Biochemist: The target is the DUF551 domain-containing protein from Hallerella succinigenes: MKHETRNIADLSRIPTCSEFARLKQELESLRAKLPKWHRCDEPDDDGFVDLPPESGCYFAQYETTWADGVTKSYCDSLEFDEDACDWPQLTNHCRVIQWCENPTPPEE

The starting antibody Fv, with heavy (HC) and light (LC) chains each numbered sequentially, is: VH: QVQLQQSGPELVRPGVSVKISCKGSGYNVIYTGMHWVKQSHAESLEWIGVIDFYNETANYNQKFKDKATMTVDISSSTAYLELARLTSEDSAIYYCARLDRKERGMAYWGQGTLVTVSS VL: DIVMTQTPKFLLVSAGDKVTITCKASQSIDDKLTWYQQKPGQSPKLLIYYASNRHTGVPDRFTGSGYGTDFTFTISTVQAEDLAVYFCQQRYTLPRTFGGGTKVEIK

Backbone model:
Amino acid sequence: MKHETRNIADLSRIPTCSEFARLKQELESLRAKLPKWHRCDEPDDDGFVDLPPESGCYFAQYETTWADGVTKSYCDSLEFDEDACDWPQLTNHCRVIQWCENPTPPEE
Amino acid sequence: QVQLQQSGPELVRPGVSVKISCKGSGYNVIYTGMHWVKQSHAESLEWIGVIDFYNETANYNQKFKDKATMTVDISSSTAYLELARLTSEDSAIYYCARLDRKERGMAYWGQGTLVTVSS
Amino acid sequence: DIVMTQTPKFLLVSAGDKVTITCKASQSIDDKLTWYQQKPGQSPKLLIYYASNRHTGVPDRFTGSGYGTDFTFTISTVQAEDLAVYFCQQRYTLPRTFGGGTKVEIK
Repeated sequence: MKHETRNIADLSRIPTCSEFARLKQELESLRAKLPKWHRCDEPDDDGFVDLPPESGCYFAQYETTWADGVTKSYCDSLEFDEDACDWPQLTNHCRVIQWCENPTPPEE
Repeated sequence: QVQLQQSGPELVRPGVSVKISCKGSGYNVIYTGMHWVKQSHAESLEWIGVIDFYNETANYNQKFKDKATMTVDISSSTAYLELARLTSEDSAIYYCARLDRKERGMAYWGQGTLVTVSS
Repeated sequence: DIVMTQTPKFLLVSAGDKVTITCKASQSIDDKLTWYQQKPGQSPKLLIYYASNRHTGVPDRFTGSGYGTDFTFTISTVQAEDLAVYFCQQRYTLPRTFGGGTKVEIK
């Protein structure tokens, strides 16, 4: 008599309504863990751009305009200084376009 | 330390224009806005508008739309207020001001620029 | 535009008196009210933000309260150096608007 190896999970079948609801909730939980990018090119009614609320390290896209007028974009992990409203690693000809919070390290 | 330094007093005749400067230091101006306020009398403050350095976009109080022009120069960290076709009603002290980012009140003010229009 | 009606226009008080200034908005501005002090010959200074919070370094004798349309600013025990014009400002909507100011003089 031949025994087929059972799949521990049969992912080929149509999910039930409760399985679909569980998967949807899991997907939304995973999406909430992705970094949200904050744009600096949309000032508010007071003229402030969306900056980090606290000093710290953030992942940022910034642009540099060179002497020939050419603008290039770069990405890096940058320190933000909330008191100066500035990214002290950048020179005067740079500006941050957008930034996001760093991902949380995995727990051990 | 945040500081806002304004240009000196102006004594001008009616019908001319004047351009006032405000230089920010102690912070990066590109990520903040600069506000302008008119004081025509000790008990009269009027908000003229705000300009952001990042996009160089201004929001004017409609009362001042045809009188005032706000501009910025990012490389010098300087905001400008230009007043056109001056009359005696434009005689006032003009302030630049920056908000505190979290409190959103005007925590930093320039020393003011007196504009006197005499005929 | 939101009209800010500030009363009284003038106060003459003695040192140690309590000063109360009222600011009324023509529509609800929630808690988006700011108070400023301007001493003679000086630029305005921020005292109170979001109706009731003191800016850093502002003495405890200065307090603010209110929500919606009716706001109160109080100096609990006025001192000689409190001689100034006091202004409220709404930041609920554009354009930002100030009250007409209250001149406080000390006998």

Structural biologist: Every structure and binding call here is computed, not measured.

Biochemist: How does predicted affinity respond to HC N to Y at position 55 with K to R at 102?

Structural biologist: It falls. Both keep their old contacts, and HC Y55 adds packing against target D41, P43 and R95. However, HC Y31 loses its backbone hydrogen bond to target V49, so the extra bulk may shift neighbouring loops.

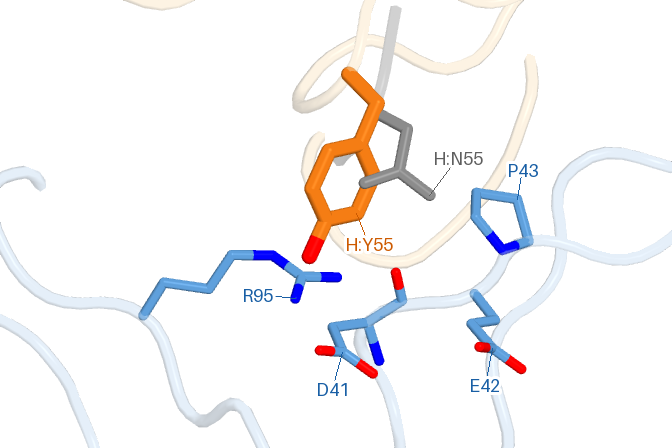
HC N to Y at position 55 (old side chain gray, new orange), with target D41, P43 and R95 in blue. In every panel, a dashed line is a polar contact in that particular model; only those that persist from model to model count as bonds in the text.

Biochemist: What's the verdict on HC Y to I at position 31 with Y to W at 54?

Structural biologist: Much weaker predicted binding, with no reliable placement. In the incumbent, HC Y31 lies against target V49, L51 and W87, HC Y54 against C40, D41 and R95, and both hydrogen-bond to V96's backbone. Neither replacement has tyrosine's shape or hydroxyl.

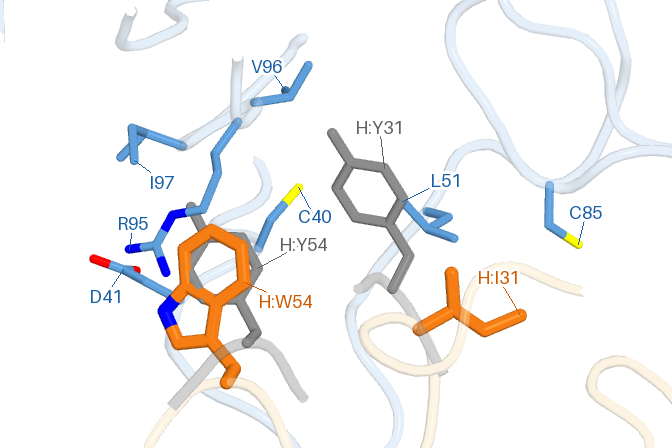
HC positions 31 (Y to I) and 54 (Y to W), near target C40, L51 and V96.

Biochemist: True or false: HC T to Y at position 32 with D to H at 52 favors binding.

Structural biologist: False; predicted binding weakens. HC Y32 still meets target F48 and C85, and HC H52 adds V49, but CDR-H1 loses backbone hydrogen bonds to target A84 and V49, perhaps outweighing that gain.

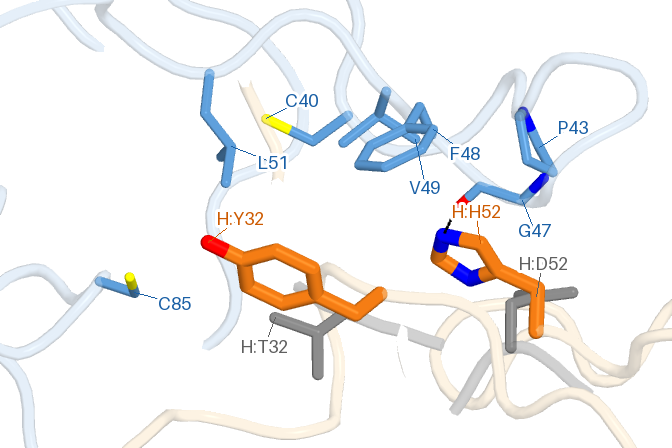
HC positions 32 (T to Y) and 52 (D to H), near target P43, F48 and C85.

Biochemist: How would you rate HC T to L at position 32 with E to G at 56?

Structural biologist: Neutral; predicted binding is flat, so the incumbent stays. Leucine covers target F48 and C85 as threonine did, and HC position 56 makes no lasting contact either way.

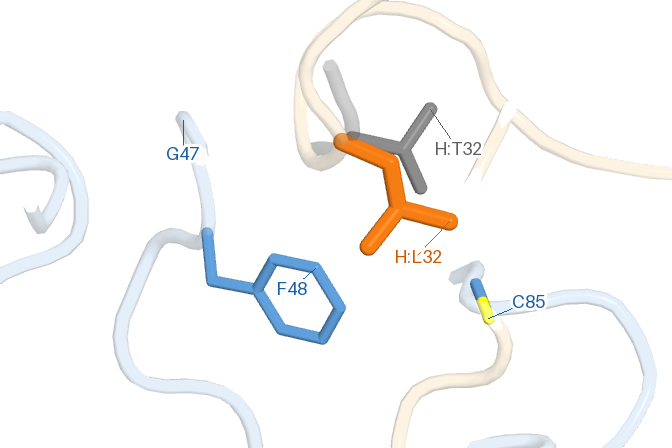
HC T to L at position 32, beside target F48 and C85.

Biochemist: Does HC G to T at position 26 with R to M at 104 gain binding?

Structural biologist: No, it is predicted to lose binding. HC R104, in CDR-H3, forms salt bridges with target D44 and D46, which uncharged methionine cannot replace. HC position 26 gives up only a glancing touch on target A84.

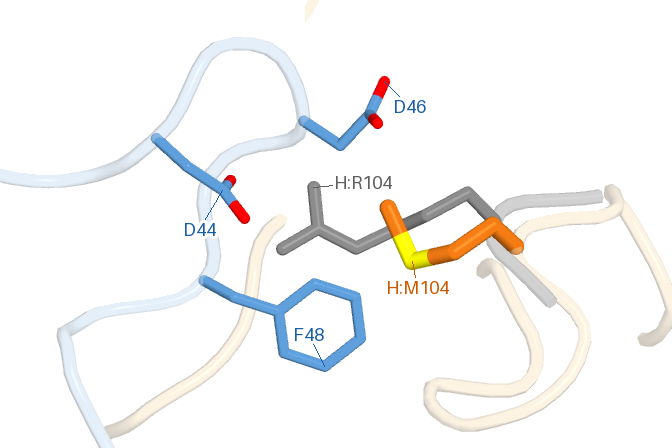
HC R to M at position 104, beside target D44, D46 and F48.

Biochemist: What happens with HC I to L at position 30 and D to F at 52?

Structural biologist: Predicted affinity rises, making this the incumbent. HC L30 keeps the contact with target R95. In CDR-H2, F52 retains target P43 and G47 and adds D41 and V49. A ring plausibly suits this acidic loop's exposed carbon surface better than another negative charge.

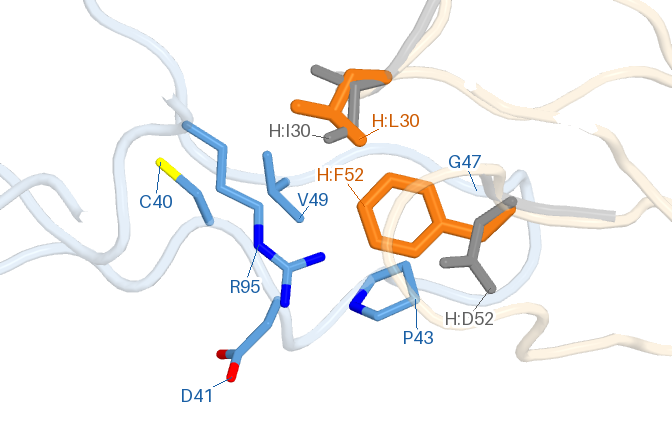
HC positions 30 (I to L) and 52 (D to F), near target P43, V49 and R95.

Biochemist: What's the call on HC N to D at position 28 and Y to V at 54, plus LC R to K at 91?

Structural biologist: Far weaker predicted binding, and no dependable pose. HC N28 hydrogen-bonded to target D86, which could repel aspartate. Valine lacks HC Y54's reach, and lysine may alter LC R91's salt bridge to target D46. Any could be responsible.

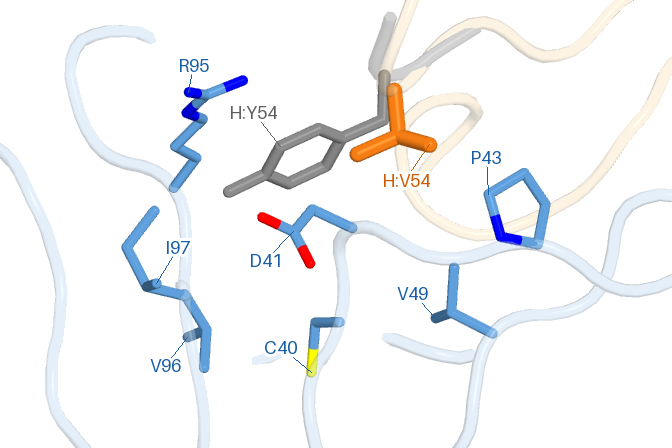
HC Y to V at position 54, near target C40, R95 and V96.

Biochemist: True or false: HC G to R at position 33 with Y to Q at 54 helps binding.

Structural biologist: False; predicted binding drops sharply, with no trustworthy docking. HC G33 hydrogen-bonded backbone to backbone with target G47, probably leaving little room for arginine, while glutamine removes HC Y54's ring.

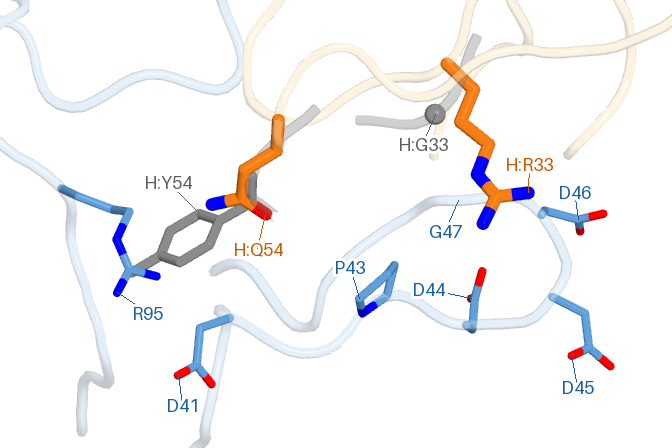
HC positions 33 (G to R) and 54 (Y to Q), near target G47 and R95.

Biochemist: Your verdict on HC L to K at position 30 with LC L to G at 94?

Structural biologist: Unfavorable; predicted binding goes far down. HC K30 trades packing against target R95 for a hydrogen bond to C94's backbone, and LC G94 loses touch with target D45. These modest changes don't explain so large a fall.

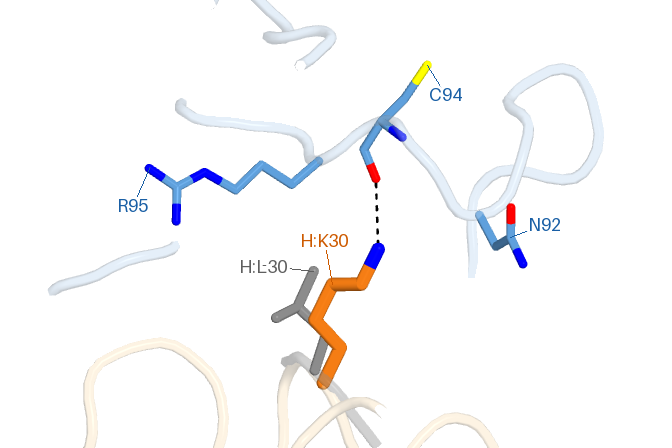
HC L to K at position 30, near target C94 and R95.

Biochemist: Is HC V to I at position 29, T to Y at 32 and F to H at 52 a gain?

Structural biologist: No, a large predicted loss. HC Y32 reaches target F48 and C85, but HC H52 surrenders D41 and V49, and HC N28's backbone bond to target A84 disappears, as in the earlier tyrosine–histidine pairing. HC position 29 stays off the interface.

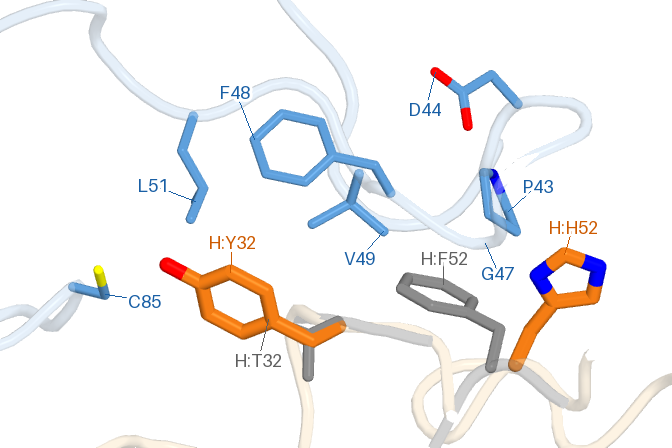
HC positions 32 (T to Y) and 52 (F to H), near target P43, F48 and C85.

Biochemist: How does affinity move with HC F to L at position 52 and N to S at 55?

Structural biologist: It is predicted to fall. Leucine keeps target P43 and V49 but misses D41 and G47. Serine, shorter than asparagine, loses the hydrogen bond to target D41's backbone.

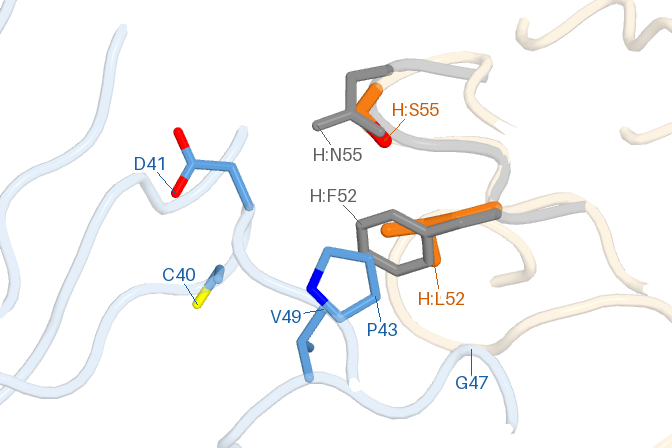
HC positions 52 (F to L) and 55 (N to S), near target D41, P43 and V49.

Biochemist: What's the verdict on HC Y to A at position 54 with LC R to Y at 91?

Structural biologist: Weaker predicted binding. Alanine only grazes target R95, abandoning the tyrosine's contacts with C40, D41 and V96. LC Y91, being uncharged, forfeits the salt bridge to target D46.

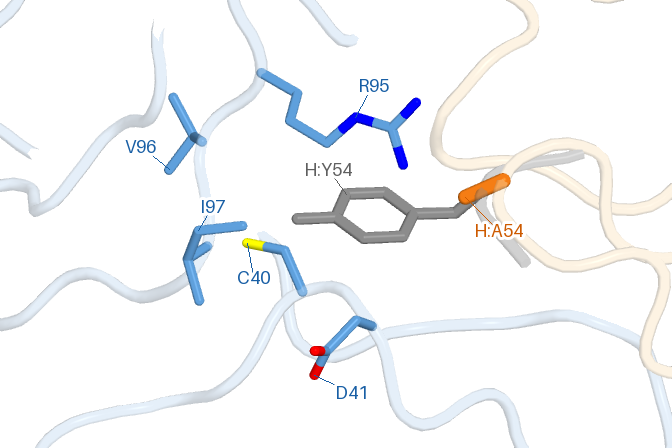
HC Y to A at position 54, near target C40, R95 and V96.

Biochemist: True or false: HC G to N at position 33 with Y to D at 54 favors binding.

Structural biologist: False; predicted binding is much weaker. HC N33 hydrogen-bonds to the backbone of target D46 and G47, and HC D54 forms a salt bridge with R95. These apparently cannot compensate for losing the ring's packing and CDR-H1's hold on target A84.

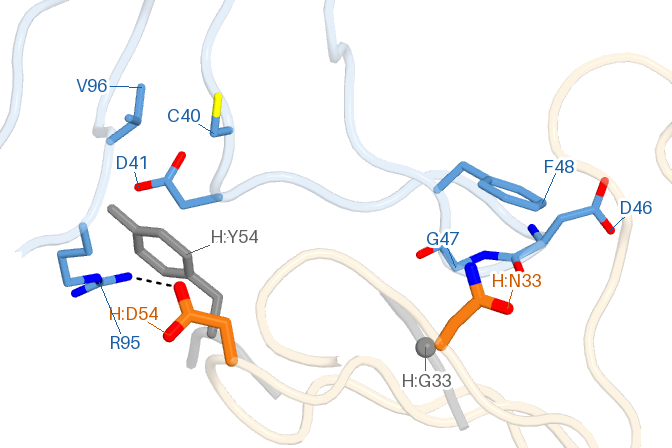
HC positions 33 (G to N) and 54 (Y to D), near target D46, G47 and R95.

Biochemist: How would you rate HC Y to W at position 31, T to N at 32 and L to W at 99?

Structural biologist: Predicted binding goes far down, with no credible pose. HC Y31 fitted among target C40, L51, W87 and V96, and HC L99 against D46 and F48, so tryptophans may crowd both sites. HC T32 only brushed target G47.

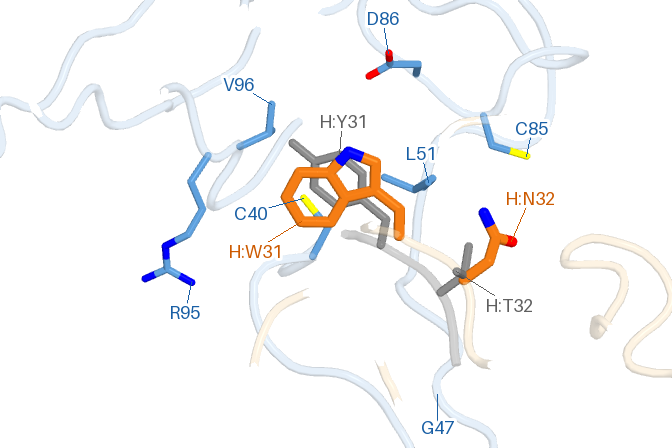
HC positions 31 (Y to W) and 32 (T to N), near target L51, C85 and V96.

Biochemist: Does HC L to R at position 30 with T to F at 32 gain binding?

Structural biologist: Yes, in the prediction, and it becomes the incumbent. HC F32 now reaches hydrophobic target L51 and C85, a plausible home for a nonpolar ring. HC R30 adds a hydrogen bond to target N92's backbone, though it sits against the like-charged R95.

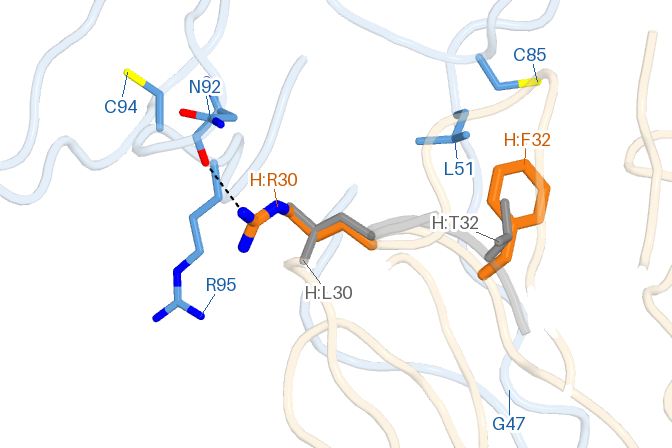
HC positions 30 (L to R) and 32 (T to F), near target L51, C85, N92 and R95.

Biochemist: What follows from HC R to L at position 30 with E to R at 56?

Structural biologist: Predicted affinity falls. Leucine keeps target R95 and avoids the charge repulsion, but loses the N92 bond. HC R56 finds no stable partner, and neighbouring HC T57 leaves target P43. The cause is unclear.

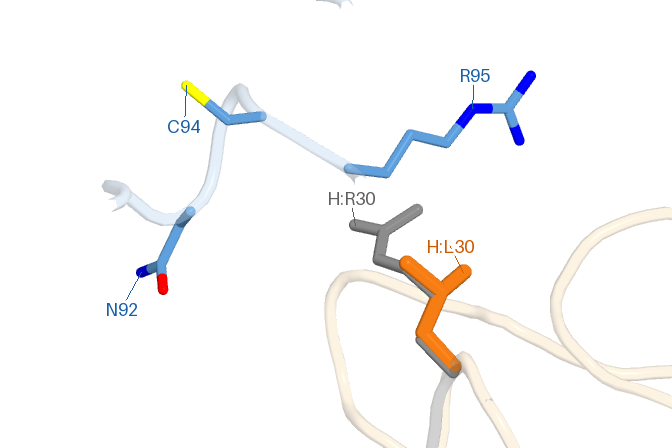
HC R to L at position 30, near target N92 and R95.

Biochemist: What's the call on HC R to L at position 30 and E to T at 103, plus LC L to G at 94?

Structural biologist: Stronger predicted binding, giving a new incumbent. HC L30 again drops the N92 bond, HC Y54 regains a backbone bond with target R95, and HC R101 gains one to L51's backbone. Neither HC T103 nor LC G94 holds the target, and LC R91's salt bridge disappears. Removing glutamate may suit this acidic surface, but the contacts don't settle it.

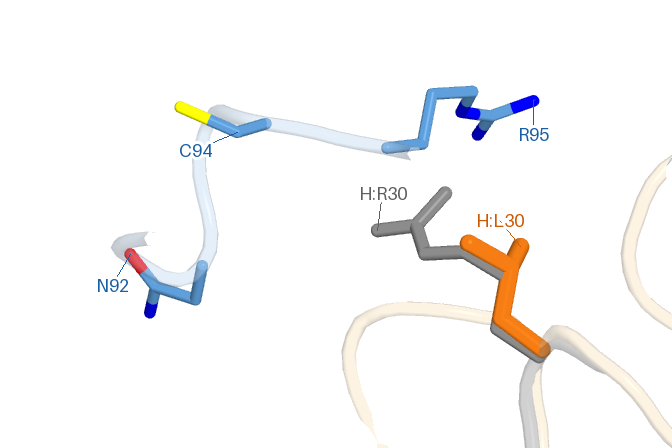
HC R to L at position 30, beside target N92, C94 and R95.

Biochemist: True or false: HC G to A at both positions 33 and 105 favors binding.

Structural biologist: False; predicted binding drops steeply. HC A33 touches target G47 but loses glycine's backbone hydrogen bond, suggesting even a methyl intrudes. HC A105 makes no lasting contact, while adjacent HC R104 loses its salt bridge to target D46.

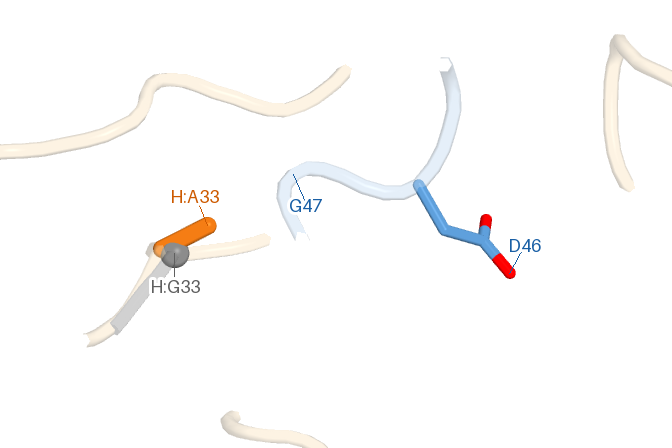
HC G to A at position 33, beside target D46 and G47.

Biochemist: Which design comes out best?

Structural biologist: The incumbent from step 17, confidently modelled and predicted to bind far better than the start. It carries HC L30, F32, F52 and T103, plus LC G94: VH: QVQLQQSGPELVRPGVSVKISCKGSGYNVLYFGMHWVKQSHAESLEWIGVIFFYNETANYNQKFKDKATMTVDISSSTAYLELARLTSEDSAIYYCARLDRKTRGMAYWGQGTLVTVSS VL: DIVMTQTPKFLLVSAGDKVTITCKASQSIDDKLTWYQQKPGQSPKLLIYYASNRHTGVPDRFTGSGYGTDFTFTISTVQAEDLAVYFCQQRYTGPRTFGGGTKVEIK

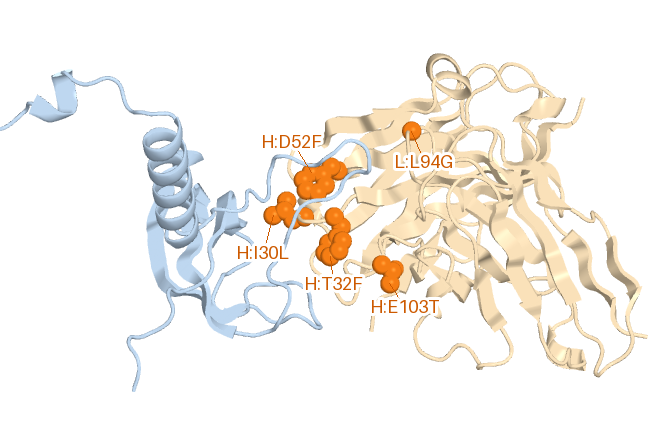
The final complex, with target pale blue, binder pale orange and side chains changed from the start as orange spheres.

Biochemist: What does this target want from a binder?

Structural biologist: The predictions favor aromatic packing beside positive charge. Keep HC Y31 and Y54 around target C40 and V96, with phenylalanine at HC 32 against L51 and C85, and at HC 52 against P43 and V49. HC R104 and LC R96 supply salt bridges to the acidic loop around target D46, while HC N28, G33 and N55 hydrogen-bond to the target backbone.

They disfavor any side chain at HC 33, replacing either tyrosine, and removing HC 104's charge. Since swaps always came in combination, these individual preferences remain inferences.